# Nanobody substitutions against a VOC family protein

A tryptophan, set in a loop between a phenylalanine and a proline, was the landmark of this site on a VOC family protein from Planctomycetia. Every structure and binding effect described here was computed, and none was measured.

The target sequence: MKKFAHYGAVSAEKKEGMFYLDSIKCWATDPSQDPNMIEYLYFEPDSPMIDLPVAKGGHIAYLVDDIDAKCADKKCFWPPMNVVPNIRIAFFTDENGVVTEYCQID

The starting nanobody: EVQLVESGGGLVQTGGSLRLSCTASGSISTFANIGWYRQVPGTQYELVAGIFSGDLIRYEDSVKGRFTISRDNAKNTLYLQMNSLKPEDTGMYYCAGYDKVSEESSWGQGTQVTVSS

That tryptophan was target W78, and binder F52, in CDR2, lay against it and its neighbours P79 and M81. Also in CDR2, S53 and L56 touched target P48, while R58 hydrogen-bonded to the backbone of target S23. In CDR1, A32 met target D51 and N33 hydrogen-bonded to the backbone of target F77. In CDR3, Y98 rested on target L52, P53 and F77, and K100 formed a salt bridge with target D51.

The framework took part too, with Y37 and L47 on target P79, Q44 on the target's helical D68, A69 and A72, and W107 on target K75. This nanobody was the first working design, the best so far against which each variant was compared.

## F52Y/S53F

The F52Y/S53F variant ranked far lower than the starting design. No reliable pose emerged, so the fate of the CDR2 contacts around target W78 and P48 was unknown. Both substitutions added bulk, which may have crowded the interface.

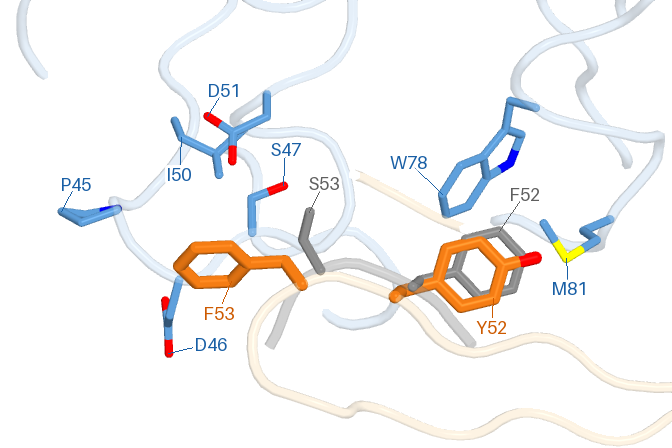
Binder F52Y/S53F near target I50, D51, W78 and M81, with old side chains gray, new ones orange and target residues blue. In every panel, a dashed line is a polar contact in that particular model; a bond that most other predictions lack is treated as absent in the text.

## N33S/F52M

With N33S/F52M, the design ranked lower, and it settled in a different pose. Binder S33 touched target D51 in place of the asparagine's hydrogen bond to F77, and binder M52 left the W78 patch for target P48 and I50. Either lost contact might have helped orient the nanobody.

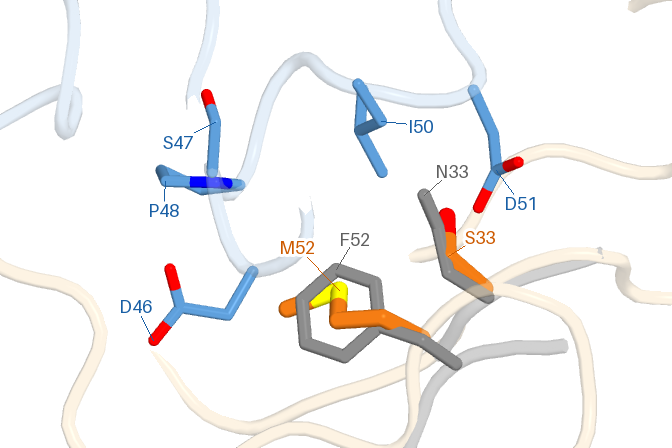
Binder N33S/F52M near target P48, I50 and D51, with the old binder laid onto the new pose.

## Y98A

The single CDR3 substitution Y98A ranked far lower. The tyrosine had spanned target L52, P53 and F77, and without it the nanobody could not be placed with confidence. A methyl group was probably too small to cover that hydrophobic surface.

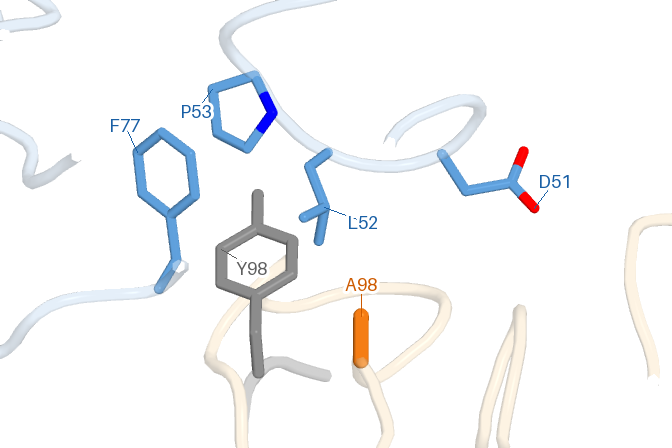
Binder Y98A beside target L52, P53 and F77.

## R58Q/K100S

R58Q/K100S took the design lower in the ranking and left its pose uncertain. It removed two positive side chains, one bonded to the backbone of target S23 and the other paired with target D51. Losing the salt bridge was a plausible cause, though neither substitution was tried alone.

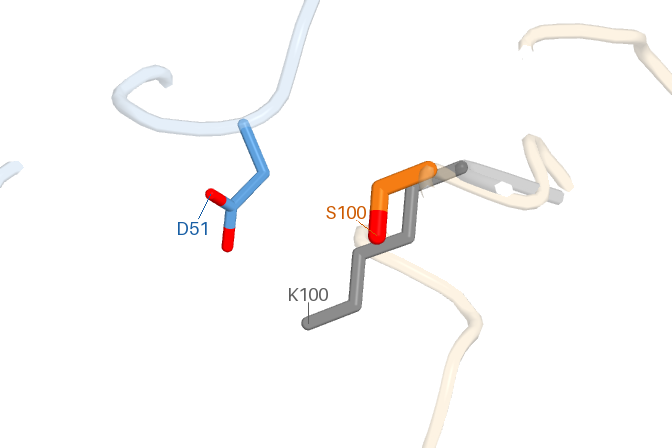
Binder K100S beside target D51.

## L56I/R58M

The CDR2 pair L56I/R58M ranked higher and became the working design. Binder I56 stayed on target P48, while M58 exchanged the arginine's hydrogen bond for packing against target P48, W78 and M81. A flexible, nonpolar side chain seemed to suit that patch, although the isoleucine may have contributed.

Nearby, binder L47 reached target M81, binder F52 traded target P79 for P48, and binder W107 lost touch with target K75.

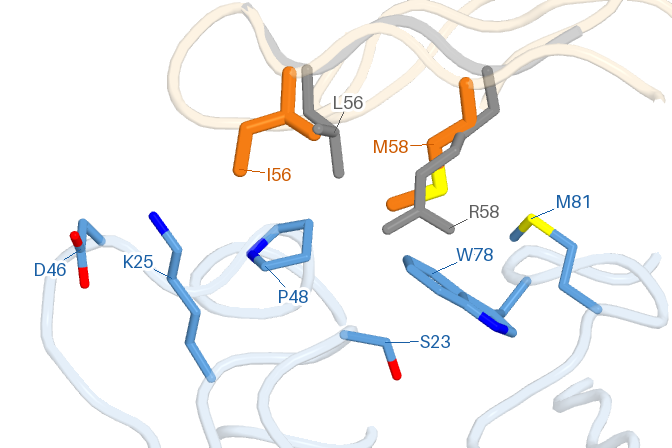
Binder L56I/R58M among target S23, P48, W78 and M81.

## I56Y/M58R

I56Y/M58R ranked about level with the working design and was not kept. Binder Y56 retained target P48 and added packing and a hydrogen bond with target K25. Binder R58 regained the target S23 backbone and still touched M81, but gave up P48 and W78. The gains and losses may have cancelled.

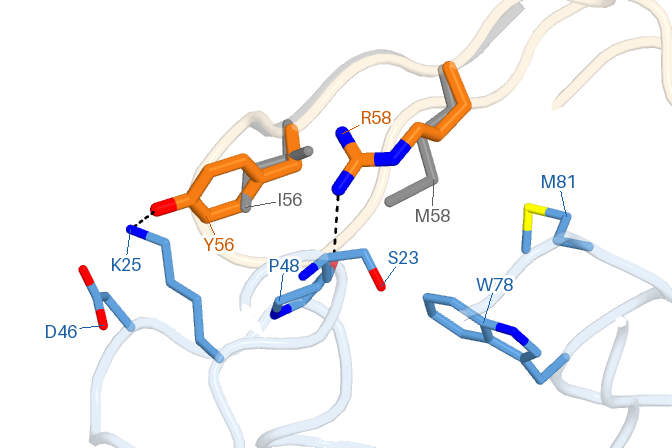
Binder I56Y/M58R with target S23, K25, P48 and M81.

## A32V/S53L

Combining A32V and S53L gave a far lower rank and no dependable pose. In the working design, binder A32 touched target D51, while binder S53 hydrogen-bonded to that aspartate and lay against P48. Leucine could not supply such a bond, and either larger side chain may have lacked room.

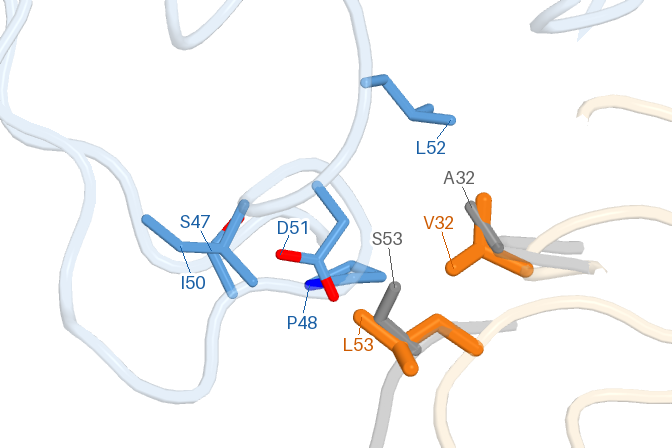
Binder A32V/S53L near target P48, D51 and L52.

## S105F

S105F, in CDR3, ranked higher and was carried forward with I56 and M58. The serine had only grazed target K75, C76 and F77, whereas the phenylalanine packed against them. Its ring probably filled space along this loop that serine left open, outweighing the loss of binder L47's contact with target M81.

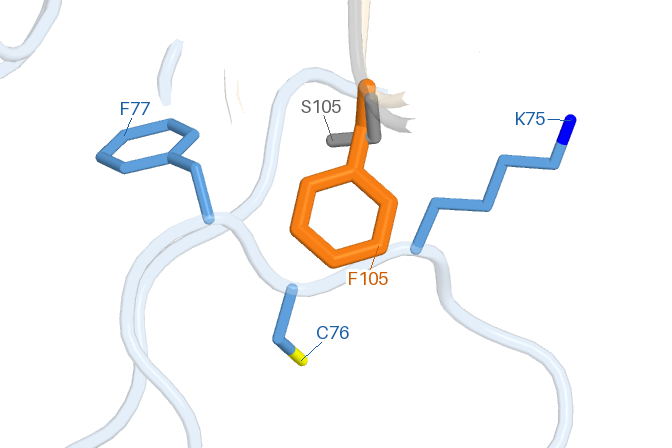
Binder S105F beside target K75, C76 and F77.

## F52N

On its own, F52N ranked lower than the new working design. The phenylalanine had contacted target P48, W78 and M81. In an altered pose, the asparagine hydrogen-bonded to the backbone of target P45 and touched I50. These contacts apparently did not make up for a ring seated among nonpolar side chains.

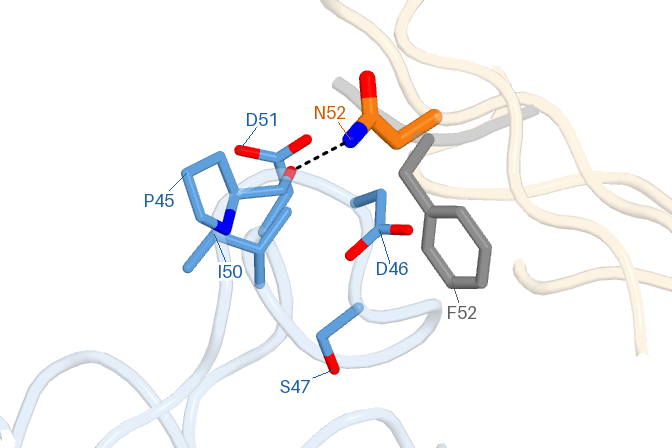
Binder F52N near target P45 and I50, with the old binder laid onto the new pose.

## M58W

A lower rank followed M58W. Binder W58 kept the contact with target M81 but lost those with P48 and W78. The rigid indole presumably could not follow the surface as methionine had, so a larger hydrophobic group brought no advantage.

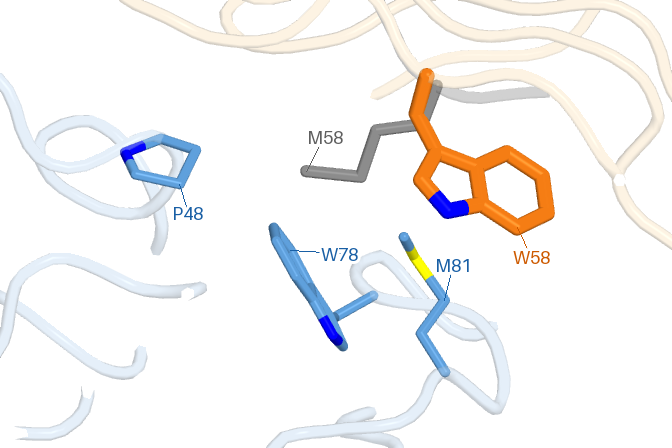
Binder M58W with target P48, W78 and M81.

## F52Y/K100H

The F52Y/K100H variant came out far lower. Binder Y52 kept the phenylalanine's partners, and binder A32 gained target L52, but H100 touched target D51 without a salt bridge. Histidine is shorter than lysine and mostly neutral, which made the lost charge pair a likely cause. A cost from the tyrosine hydroxyl could not be excluded.

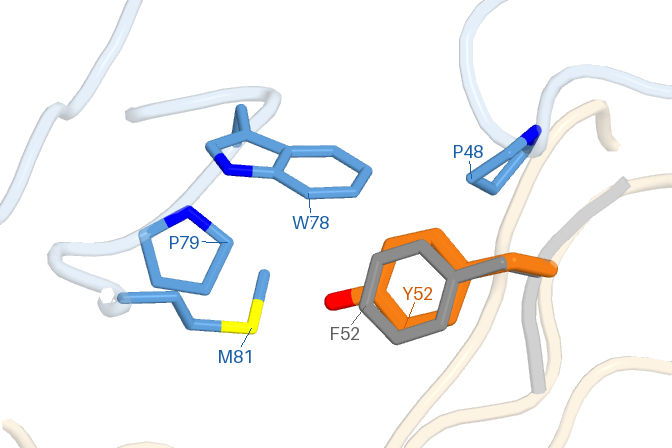
Binder F52Y with target P48, W78, P79 and M81.

## F105G

F105G sent the design far lower. Glycine made no lasting contact with the target, where the ring had covered K75, C76 and F77. This supported the inference that side-chain packing mattered here, and glycine may also have loosened CDR3.

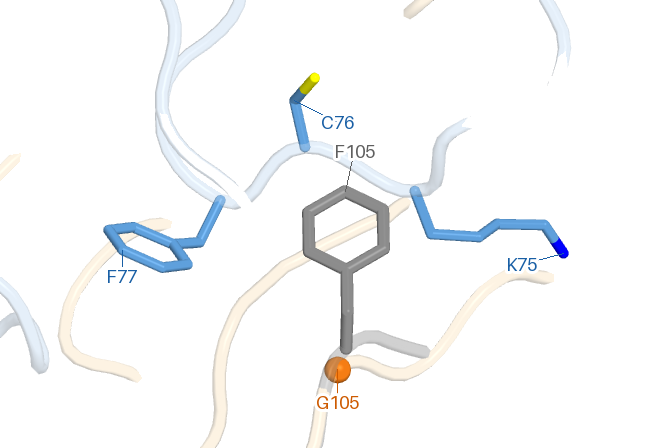
Binder F105G beside target K75, C76 and F77.

## S53M/I56F

Together, S53M and I56F ranked far lower. Binder M53 touched target P48 and I50 but lacked the hydrogen bond to D51. Binder F56 remained on target P48, while its neighbour M58 lost target P48 and W78. The added bulk may have disturbed the fit across CDR2.

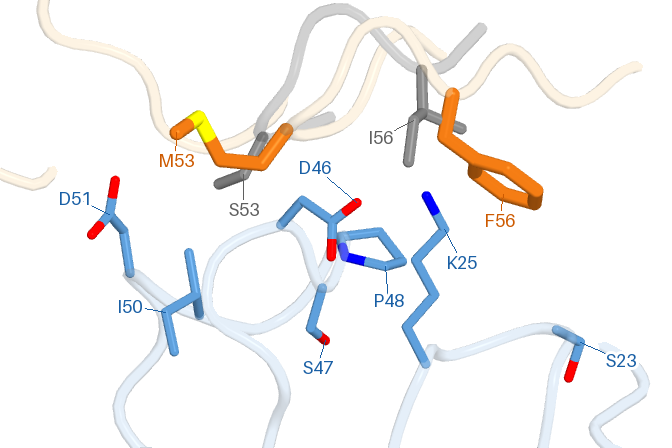
Binder S53M/I56F near target K25, P48, I50 and D51.

## S53L/K100N

S53L/K100N also ranked far lower, with no trustworthy placement of the nanobody. It removed both the hydroxyl and the positive charge that had engaged target D51. Depriving that carboxylate of its partners offered a likely explanation, though each substitution's share was unknown.

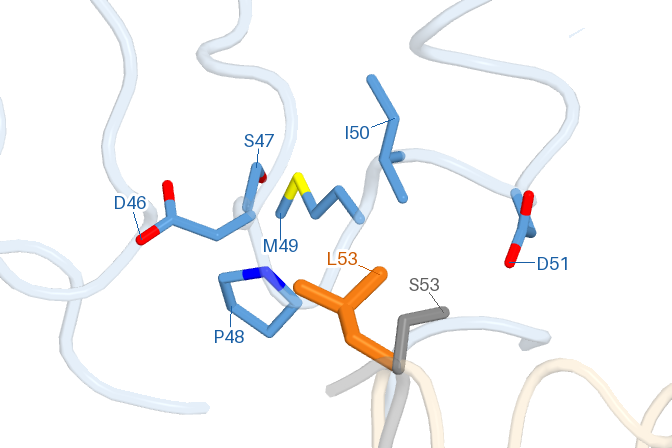
Binder S53L near target P48 and D51, with the variant laid onto the earlier design's pose.

## Y98S

With Y98S, the rank was far lower and the pose unresolved. Serine preserved a hydroxyl but not the ring that had lain on target L52, P53 and F77. Like the alanine variant, it suggested that the tyrosine's broad packing surface was important.

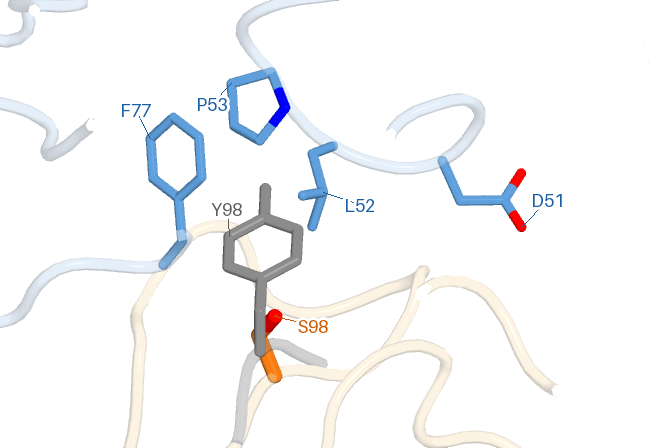
Binder Y98S near target L52, P53 and F77, with the variant laid onto the earlier design's pose.

## A32V

Tried alone, A32V ranked far lower. Valine still touched target D51, but binder K100 lost its packing and salt bridge there, and binder F105 lost target C76. The branched side chain seemed to displace the lysine, an example of how a small addition could cost a neighbour its interaction.

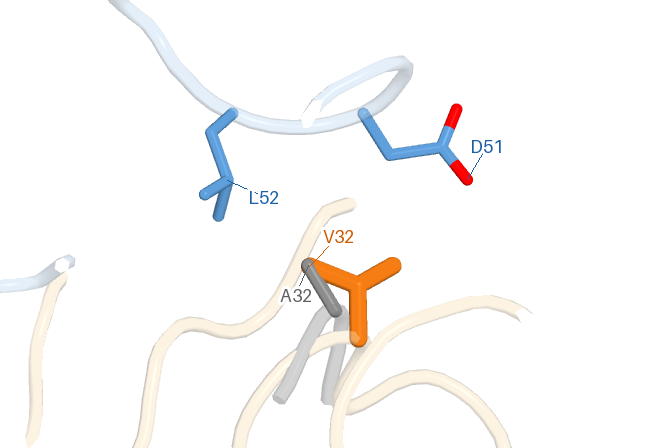
Binder A32V beside target D51 and L52.

## N33I/I56F

The pair N33I/I56F placed far lower. Binder I33 lay against target L52 and could not hydrogen-bond to the F77 backbone as asparagine had, while binder F56 stayed on target P48.

Other contacts shifted as well. Binder A32 and F52 gained target L52, and binder Y37 left target P79 for a hydrogen bond to the C76 backbone. Binder Q44 lost target A69, and binder S53 lost target P48. The missing asparagine bond may have mattered, but the contacts did not single out a cause.

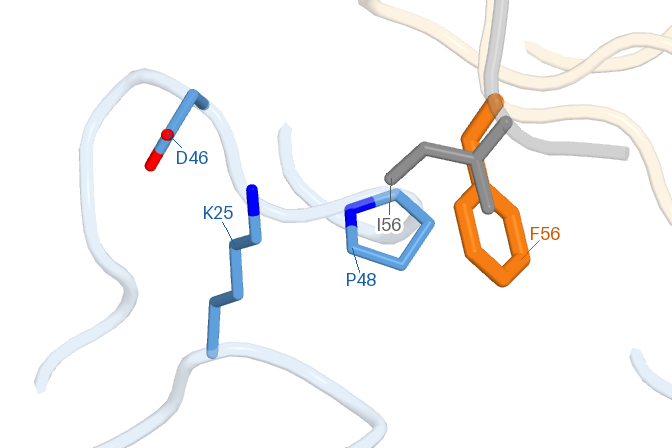
Binder I56F near target K25, D46 and P48.

## Y98R/F105L

Y98R/F105L ranked far lower and yielded no convincing pose. Both CDR3 rings that had contacted target F77 were gone. Arginine probably suited the nonpolar surface poorly, and the effect of leucine could not be judged separately.

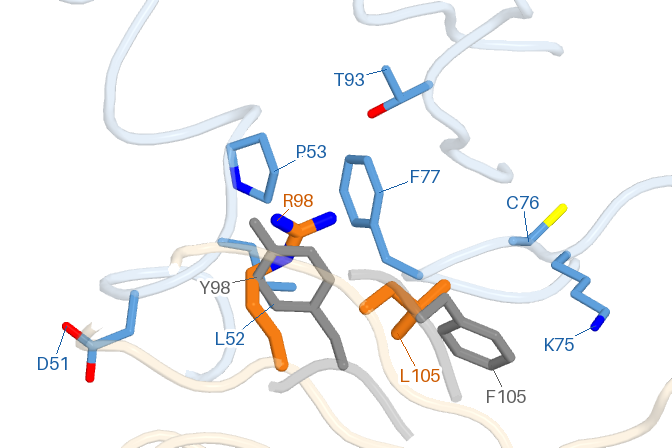
Binder Y98R/F105L with target L52, P53, K75, C76 and F77.

## The overall best design

The best design carried L56I/R58M/S105F and ranked far higher than the start. Its interface was predicted with moderate confidence.

Its sequence: EVQLVESGGGLVQTGGSLRLSCTASGSISTFANIGWYRQVPGTQYELVAGIFSGDIIMYEDSVKGRFTISRDNAKNTLYLQMNSLKPEDTGMYYCAGYDKVSEEFSWGQGTQVTVSS

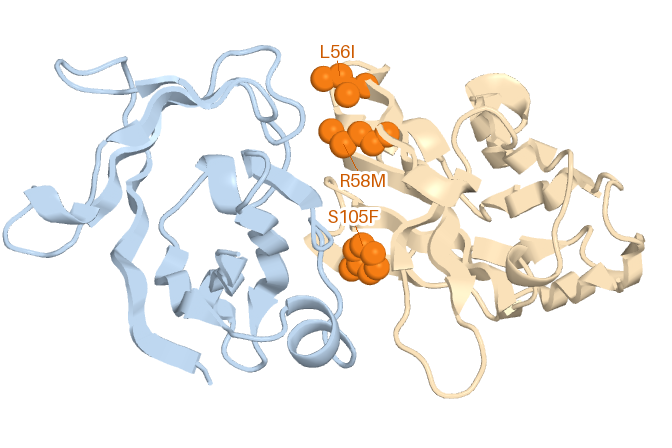
The whole final complex, with the target pale blue, the binder pale orange and the side chains of L56I/R58M/S105F as orange spheres.

## What this target wanted from a binder

The predictions favored well-fitted nonpolar side chains around target P48, W78 and M81: a phenylalanine at binder position 52 and a flexible methionine at 58, accompanied by isoleucine at 56. Around target F77 they favored aromatic rings at binder positions 98 and 105. The best design also kept binder N33 bonded to the F77 backbone, along with framework contacts from Y37, Q44 and L47, which were never varied.

At target D51, the favored arrangement was a positive lysine at binder position 100, a small alanine at 32 and a hydrogen-bonding serine at 53. Only the alanine was tested alone, so the case for the other two rested on paired substitutions.

The changes to avoid, for predicted binding, were extra bulk at binder positions 32 and 53, loss of the charge at 100, small side chains at 98 or 105, asparagine at 52 and tryptophan at 58.